# Fitting a helical minibinder to a proline-rich loop

A loop rich in proline and other nonpolar residues, flanked by lysines and glutamates, poses a mixed chemical problem. A binder has to cover the greasy surface while accommodating charges that are already comfortable in water. Here that site belonged to an (S)-ureidoglycine aminohydrolase cupin domain-containing protein from Burkholderiales.

Target sequence: MSIQIVHSSSTTNDLTNKGMVPVPLSEPACQIAALEVKVRERLDCKTGIWECSPGRFERQSASGEVMHILCGSGEFAARDGTVYAFKSGDTLFFPPDTYGTWTIQETLRKVYVLI

Starting minibinder, 94 residues: QNESEFVKRMAEEQFLNILKKFENAKSEDDLEELEENLKQIMNYLKRRLRKVRREKKHTKDKKEREELEEEERFIMLILRAVMLLYAIFKRRRQ

Structures and outcomes were all computed rather than measured, with each effect judged from a predicted interface. In each trial, a script changed the best design so far, called the reference. Residues belong to the binder unless labelled as the target's.

## Trial 1: N17V

N17, on helix 1, rested against target M20. Making it valine reduced predicted binding. The variant could not be placed reliably on the target, perhaps because a branched side chain fitted this helical position poorly.

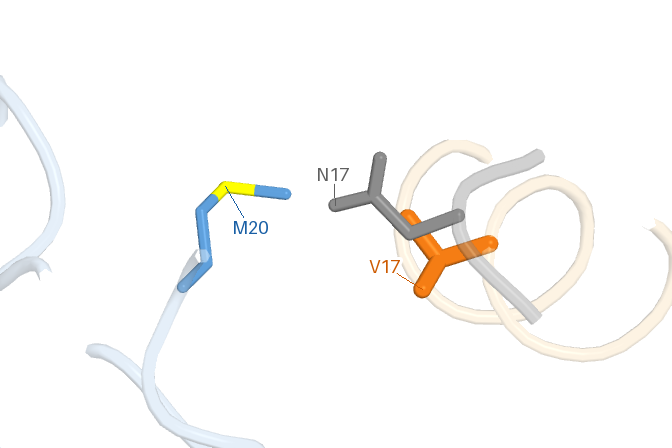
N17V beside target M20, with the old side chain gray, the new one orange and the target blue. Here and below, any dashes link polar atoms that lie close in one sampled model; some don't hold up in repeat predictions, and the text doesn't count them.

## Trial 2: Q14V

Q14, on helix 1, touched target M20 and hydrogen-bonded to the backbone of target V21. Against the reference, Q14V raised predicted affinity and was carried forward.

Valine settled against target P24, while N37 gained contact with target P22 and E33 lost its packing against target K18. Covering a proline ring with a compact nonpolar group apparently outweighed the lost hydrogen bond.

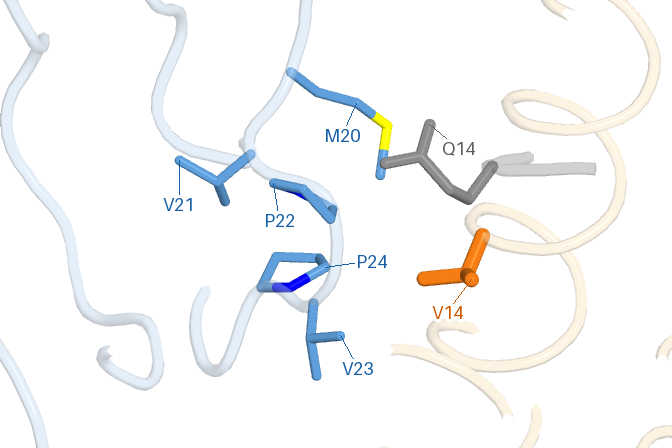
Q14V with target residues M20 through P24.

## Trial 3: F6L/E13V/K20R

On helix 1, F6 lay along target L25, S26 and E27, E13 touched target M20, and K20 had no lasting partner. The modelled interface after these changes was less stable. No dependable binding arrangement emerged, leaving the responsible change unclear.

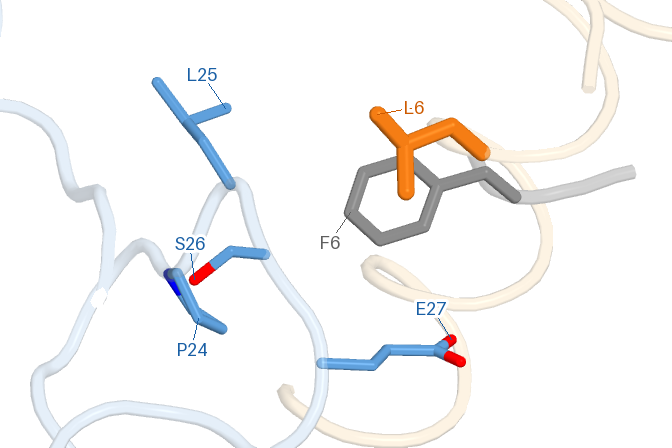
F6L with target residues P24 through E27.

## Trial 4: K21W/D29W/E33S

K21 on helix 1 grazed target K18, while D29 and E33 on helix 2 formed salt bridges with target K38 and K18, respectively. Grafting on these changes greatly loosened the predicted grip. The binder's placement became uncertain, possibly because those lysines lost their acidic partners.

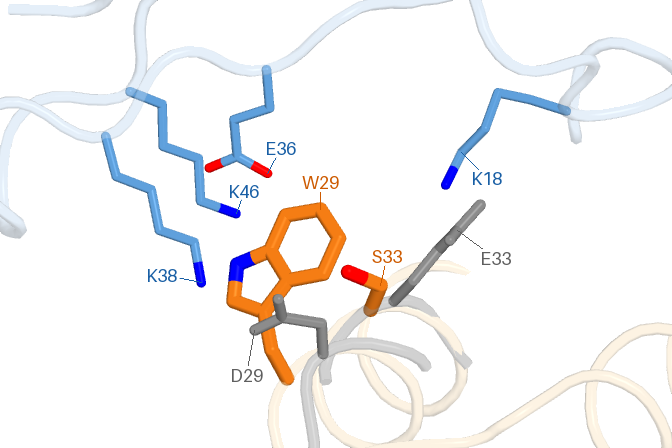
D29W/E33S laid onto the earlier design's pose, with target K18, E36, K38 and K46.

## Trial 5: I41A

I41, on helix 2, only brushed target P22 and V23. With alanine there, predicted binding stayed about the same, and the reference kept isoleucine. A41 made no persistent contact, suggesting that the light touch had contributed little.

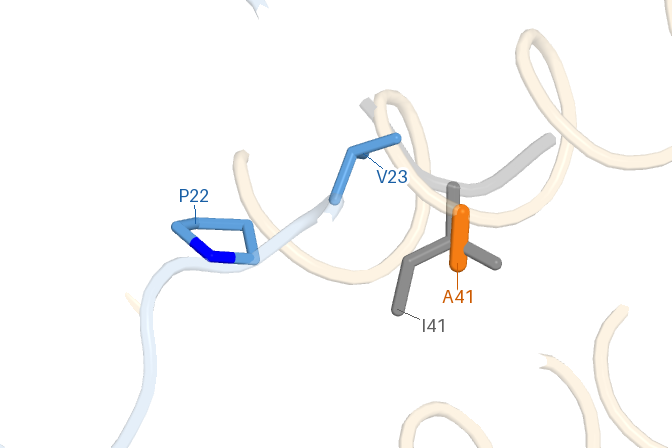
I41A with target P22 and V23.

## Trial 6: E32R/Y44E/R47I

Along helix 2, E32 paired with target K46, Y44 covered target V23, and R47 paired with target E58. These changes sharply lowered predicted affinity and left no convincing complex. Reversing a charge, putting an acid against valine and removing a salt bridge could each have hurt.

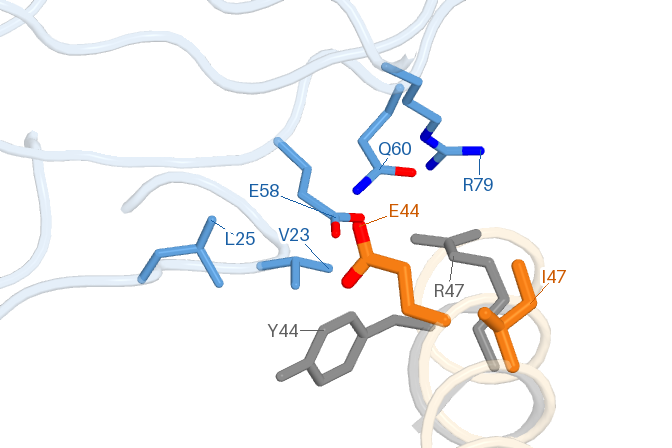
Y44E/R47I laid onto the earlier design's pose, with target V23, E58 and R79.

## Trial 7: E23K/Y44F/L49I

Y44 leaned on target V23, whereas E23 (helix 1) and L49 (helix 2) had no regular target partners. The modelled interface after the changes was more stable, making this the new reference.

F44 still touched target V23, and K23 and I49 stayed out of contact. Shedding the tyrosine hydroxyl may have suited the nonpolar patch, but its effect was not isolated.

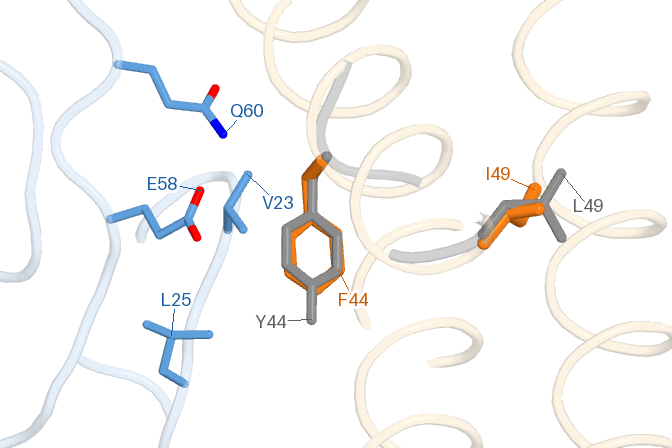
Y44F/L49I with target V23, L25, E58 and Q60.

## Trial 8: E33Q/F44Q

E33 formed a salt bridge with target K18, and F44 sat against target V23. Putting glutamine at both positions greatly weakened the expected grip, and the binding geometry was unresolved. Neutral, polar glutamine probably could not stand in for the charge, the ring or both.

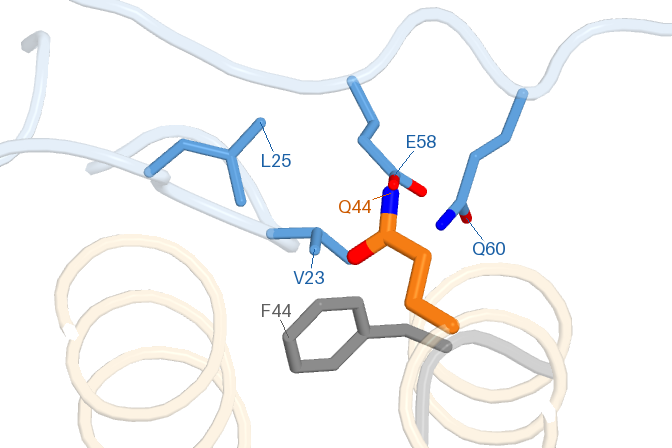
F44Q laid onto the earlier design's pose, with target V23, L25, E58 and Q60.

## Trial 9: E36D/N37A

On the binder's helix 2, E36 had no consistent contact and N37 pressed against target P22. With both shortened, predicted binding rose substantially, and this design became the reference.

D36 and A37 only skimmed target P22, but E33 regained its packing against target K18 and N43 gained a hydrogen bond to target Q60. The smaller side chains may have let the helix seat better.

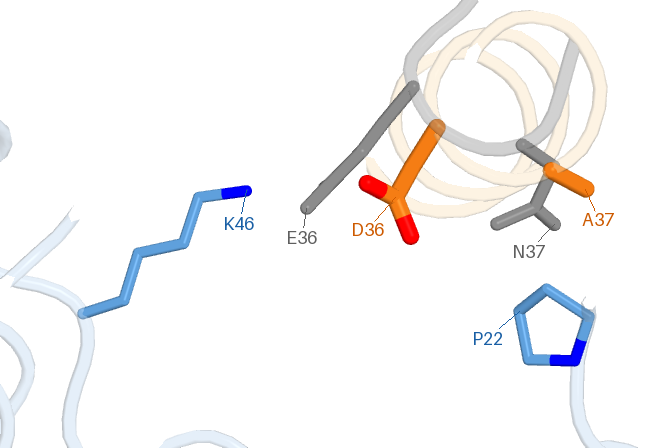
E36D/N37A with target P22 and K46.

## Trial 10: F6L/K63Q

F6 spanned target L25 through E27, while K63 on helix 3 had no stable contact. Relative to the reference, the pair lowered predicted affinity steeply, with no trustworthy placement. Leucine may have been unable to replace the broad aromatic face, although K63Q could also have mattered.

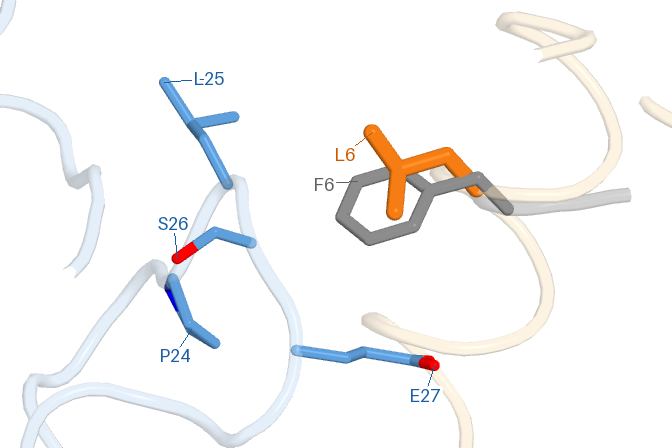
F6L beside target P24, L25, S26 and E27.

## Trial 11: K8A/E64D

Neither K8 on helix 1 nor E64 on helix 3 consistently touched the target. After these changes, the modelled interface was far less stable.

The new residues also stayed out of contact, yet the N43 hydrogen bond to target Q60 disappeared. Local contacts did not explain this, though aspartate's weaker preference for helices might have contributed.

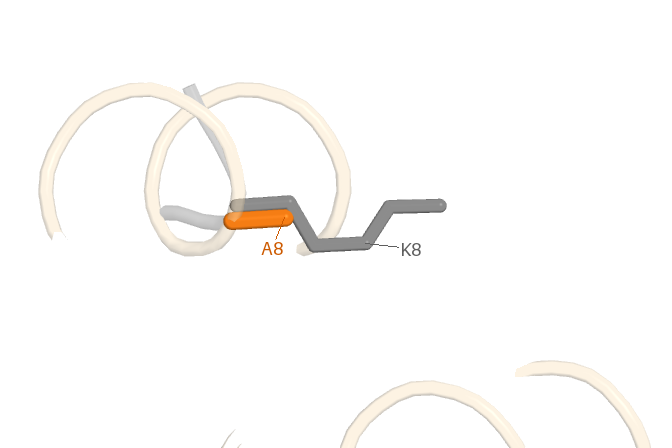
K8A, with no target residue close enough to draw.

## Trial 12: M10L/R93M

M10 on helix 1 rested on target P24, and R93 on helix 3 had no lasting contact. Grafting on the pair loosened the predicted grip considerably.

L10 touched target P24, L25 and E27, while M93 remained unengaged. E13 now sat near the like-charged target E27 and N43 lost its bond to target Q60, suggesting an unfavorable shift.

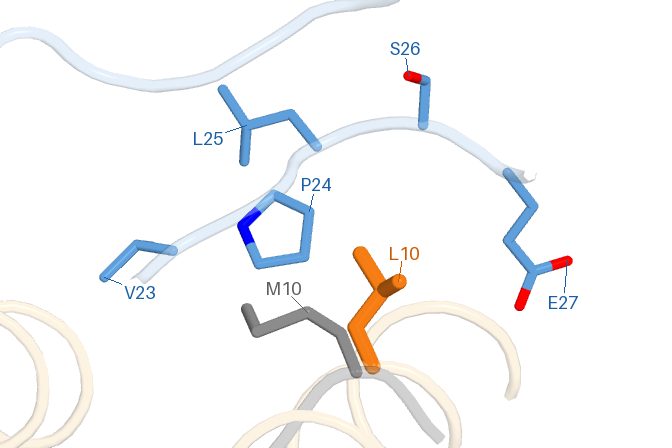
M10L with target residues V23 through E27.

## Trial 13: E13R/D29A

E13 touched target M20, and D29 paired with target K38 while lying near the like-charged target E36. With both replaced, predicted binding fell sharply.

R13 kept its contact and formed a salt bridge to target E27, and V14 and F44 gained packing. However, R9 lost its own bridge to target E27, A29 had no partner, and N43 let go of target Q60. The new contacts were apparently worth less than the old.

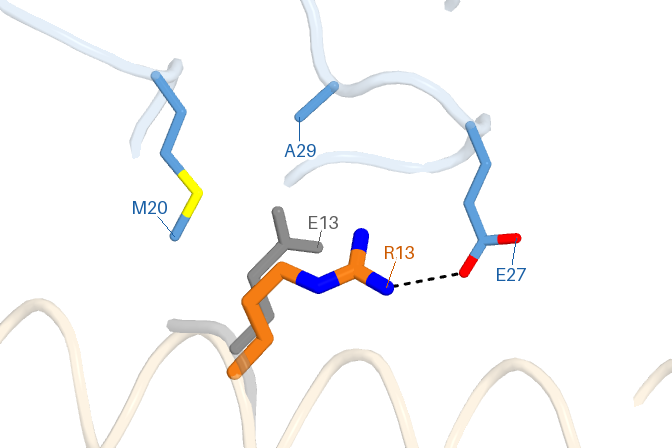
E13R with target M20, E27 and A29.

## Trial 14: D29H/F44W

D29 bridged to target K38, and F44 covered target V23. The changes put predicted affinity far below the reference, without a well-defined complex. Mostly neutral histidine may have forfeited the salt bridge, or tryptophan may have been too bulky.

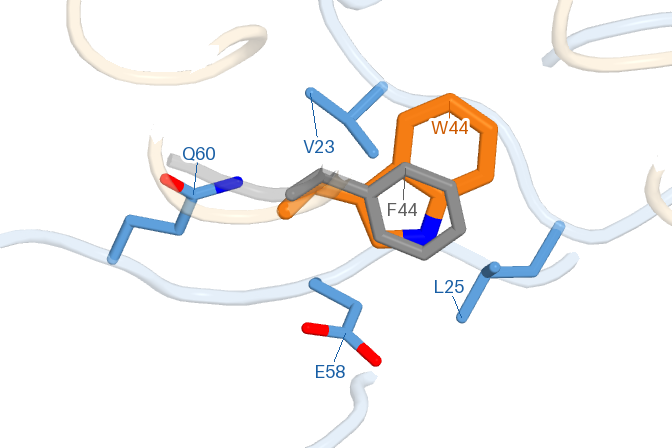
F44W with target V23, L25, E58 and Q60.

## Trial 15: F6L/V7N/D61S

F6 lay across target L25 through E27, while neighboring V7 and the loop residue D61 lacked regular contacts. The resulting interface was predicted to be much less stable, and its geometry was uncertain. Suspicion again fell on losing the ring, though asparagine could also have weakened helix 1.

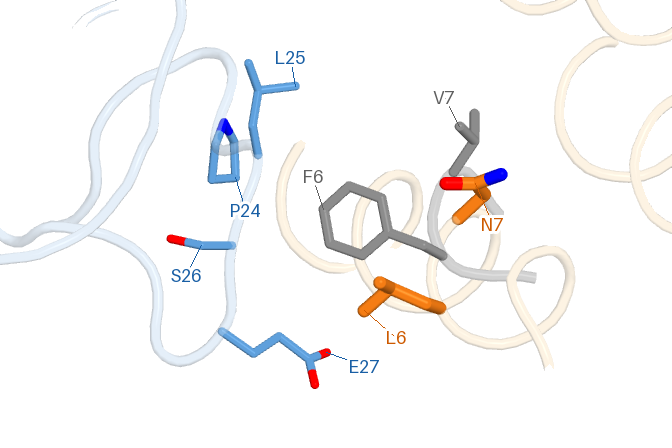
F6L/V7N with target residues P24 through E27.

## Trial 16: N2E/M10L

N2, in a loop at the chain's start, had no persistent partner, and M10 contacted target P24. Adding these changes greatly loosened the computed grip.

E2 stayed unengaged, L10 touched target P24 and L25, and A37 settled onto target P22. Again E13 approached target E27 and N43 lost target Q60, pointing toward M10L as the cause.

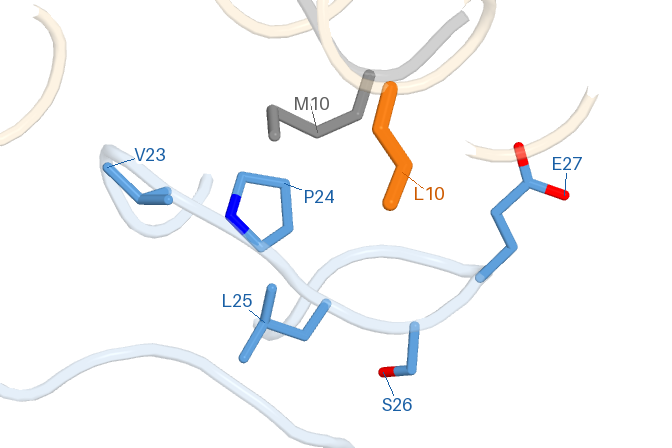
M10L beside target V23, P24, L25, S26 and E27.

## Trial 17: M10L

Here M10, resting on target P24, was changed alone. Predicted binding dropped steeply, so M10L was sufficient for a large loss.

L10 touched target P24, L25 and E27, and A37 met target P22. But E13 neared target E27, and both N43 and Q40 lost hydrogen bonds to target Q60. Branched leucine plausibly shifted the binder where flexible methionine had fitted.

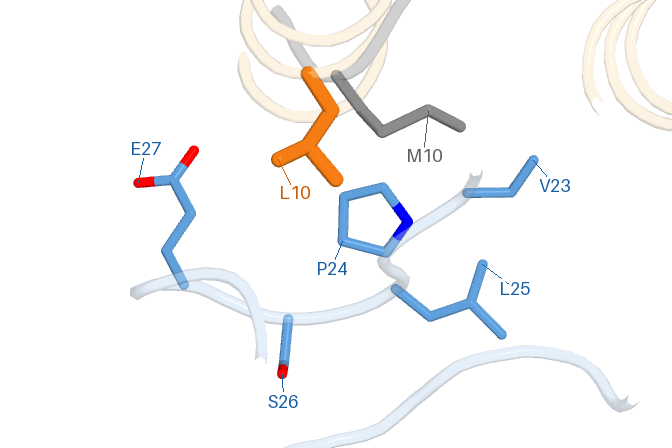
M10L with the target stretch from V23 to E27.

## Trial 18: F6L/V14F/I41Y

F6 covered target L25 through E27, V14 met target P24, and I41 grazed target P22 and V23. Together, the changes greatly lowered predicted affinity, and no reliable arrangement emerged. The larger residues at 14 and 41 may have crowded the loop, or losing F6 may have been enough.

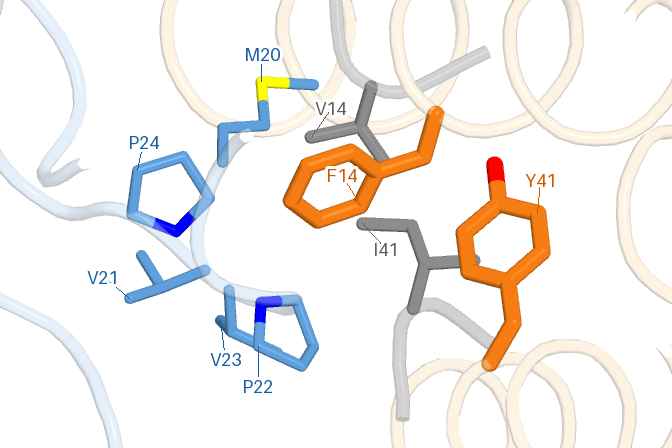
V14F/I41Y with target residues M20 through P24.

## What this target wants from a binder

The best design came from trial 9 and carried Q14V/E23K/E36D/N37A/Y44F/L49I. It was predicted to bind far better than the start, with a confidently modelled interface.

Final sequence: QNESEFVKRMAEEVFLNILKKFKNAKSEDDLEELEDALKQIMNFLKRRIRKVRREKKHTKDKKEREELEEEERFIMLILRAVMLLYAIFKRRRQ

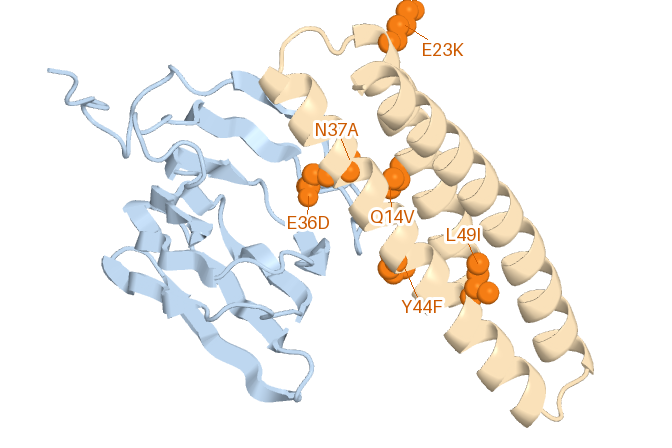
The final complex, with the target pale blue, the binder pale orange and side chains that differ from the start as orange spheres.

The predictions favored closely fitted nonpolar side chains along the target loop: flexible M10 and compact V14 on target P24, and aromatic F6 and F44 on target L25 through E27 and target V23, respectively. E13 and N17 covered target M20. Small residues at 36 and 37 were favored as a pair, and Q40 and N43 hydrogen-bonded to target Q60.

Around that center, the favored design kept complementary charges, with R9, D29, E32, E33 and R47 meeting target E27, K38, K46, K18 and E58, respectively. Support for the rings and charges was less direct, since none was changed alone.

The predictions argued against leucine at 10 and valine at 17, and more tentatively against leucine at 6, glutamate, glutamine or tryptophan at 44, and removing salt bridges. Even positions outside the interface were not always safe to change. Extra packing was a poor trade in these models whenever it came with the loss of hydrogen bonding to target Q60.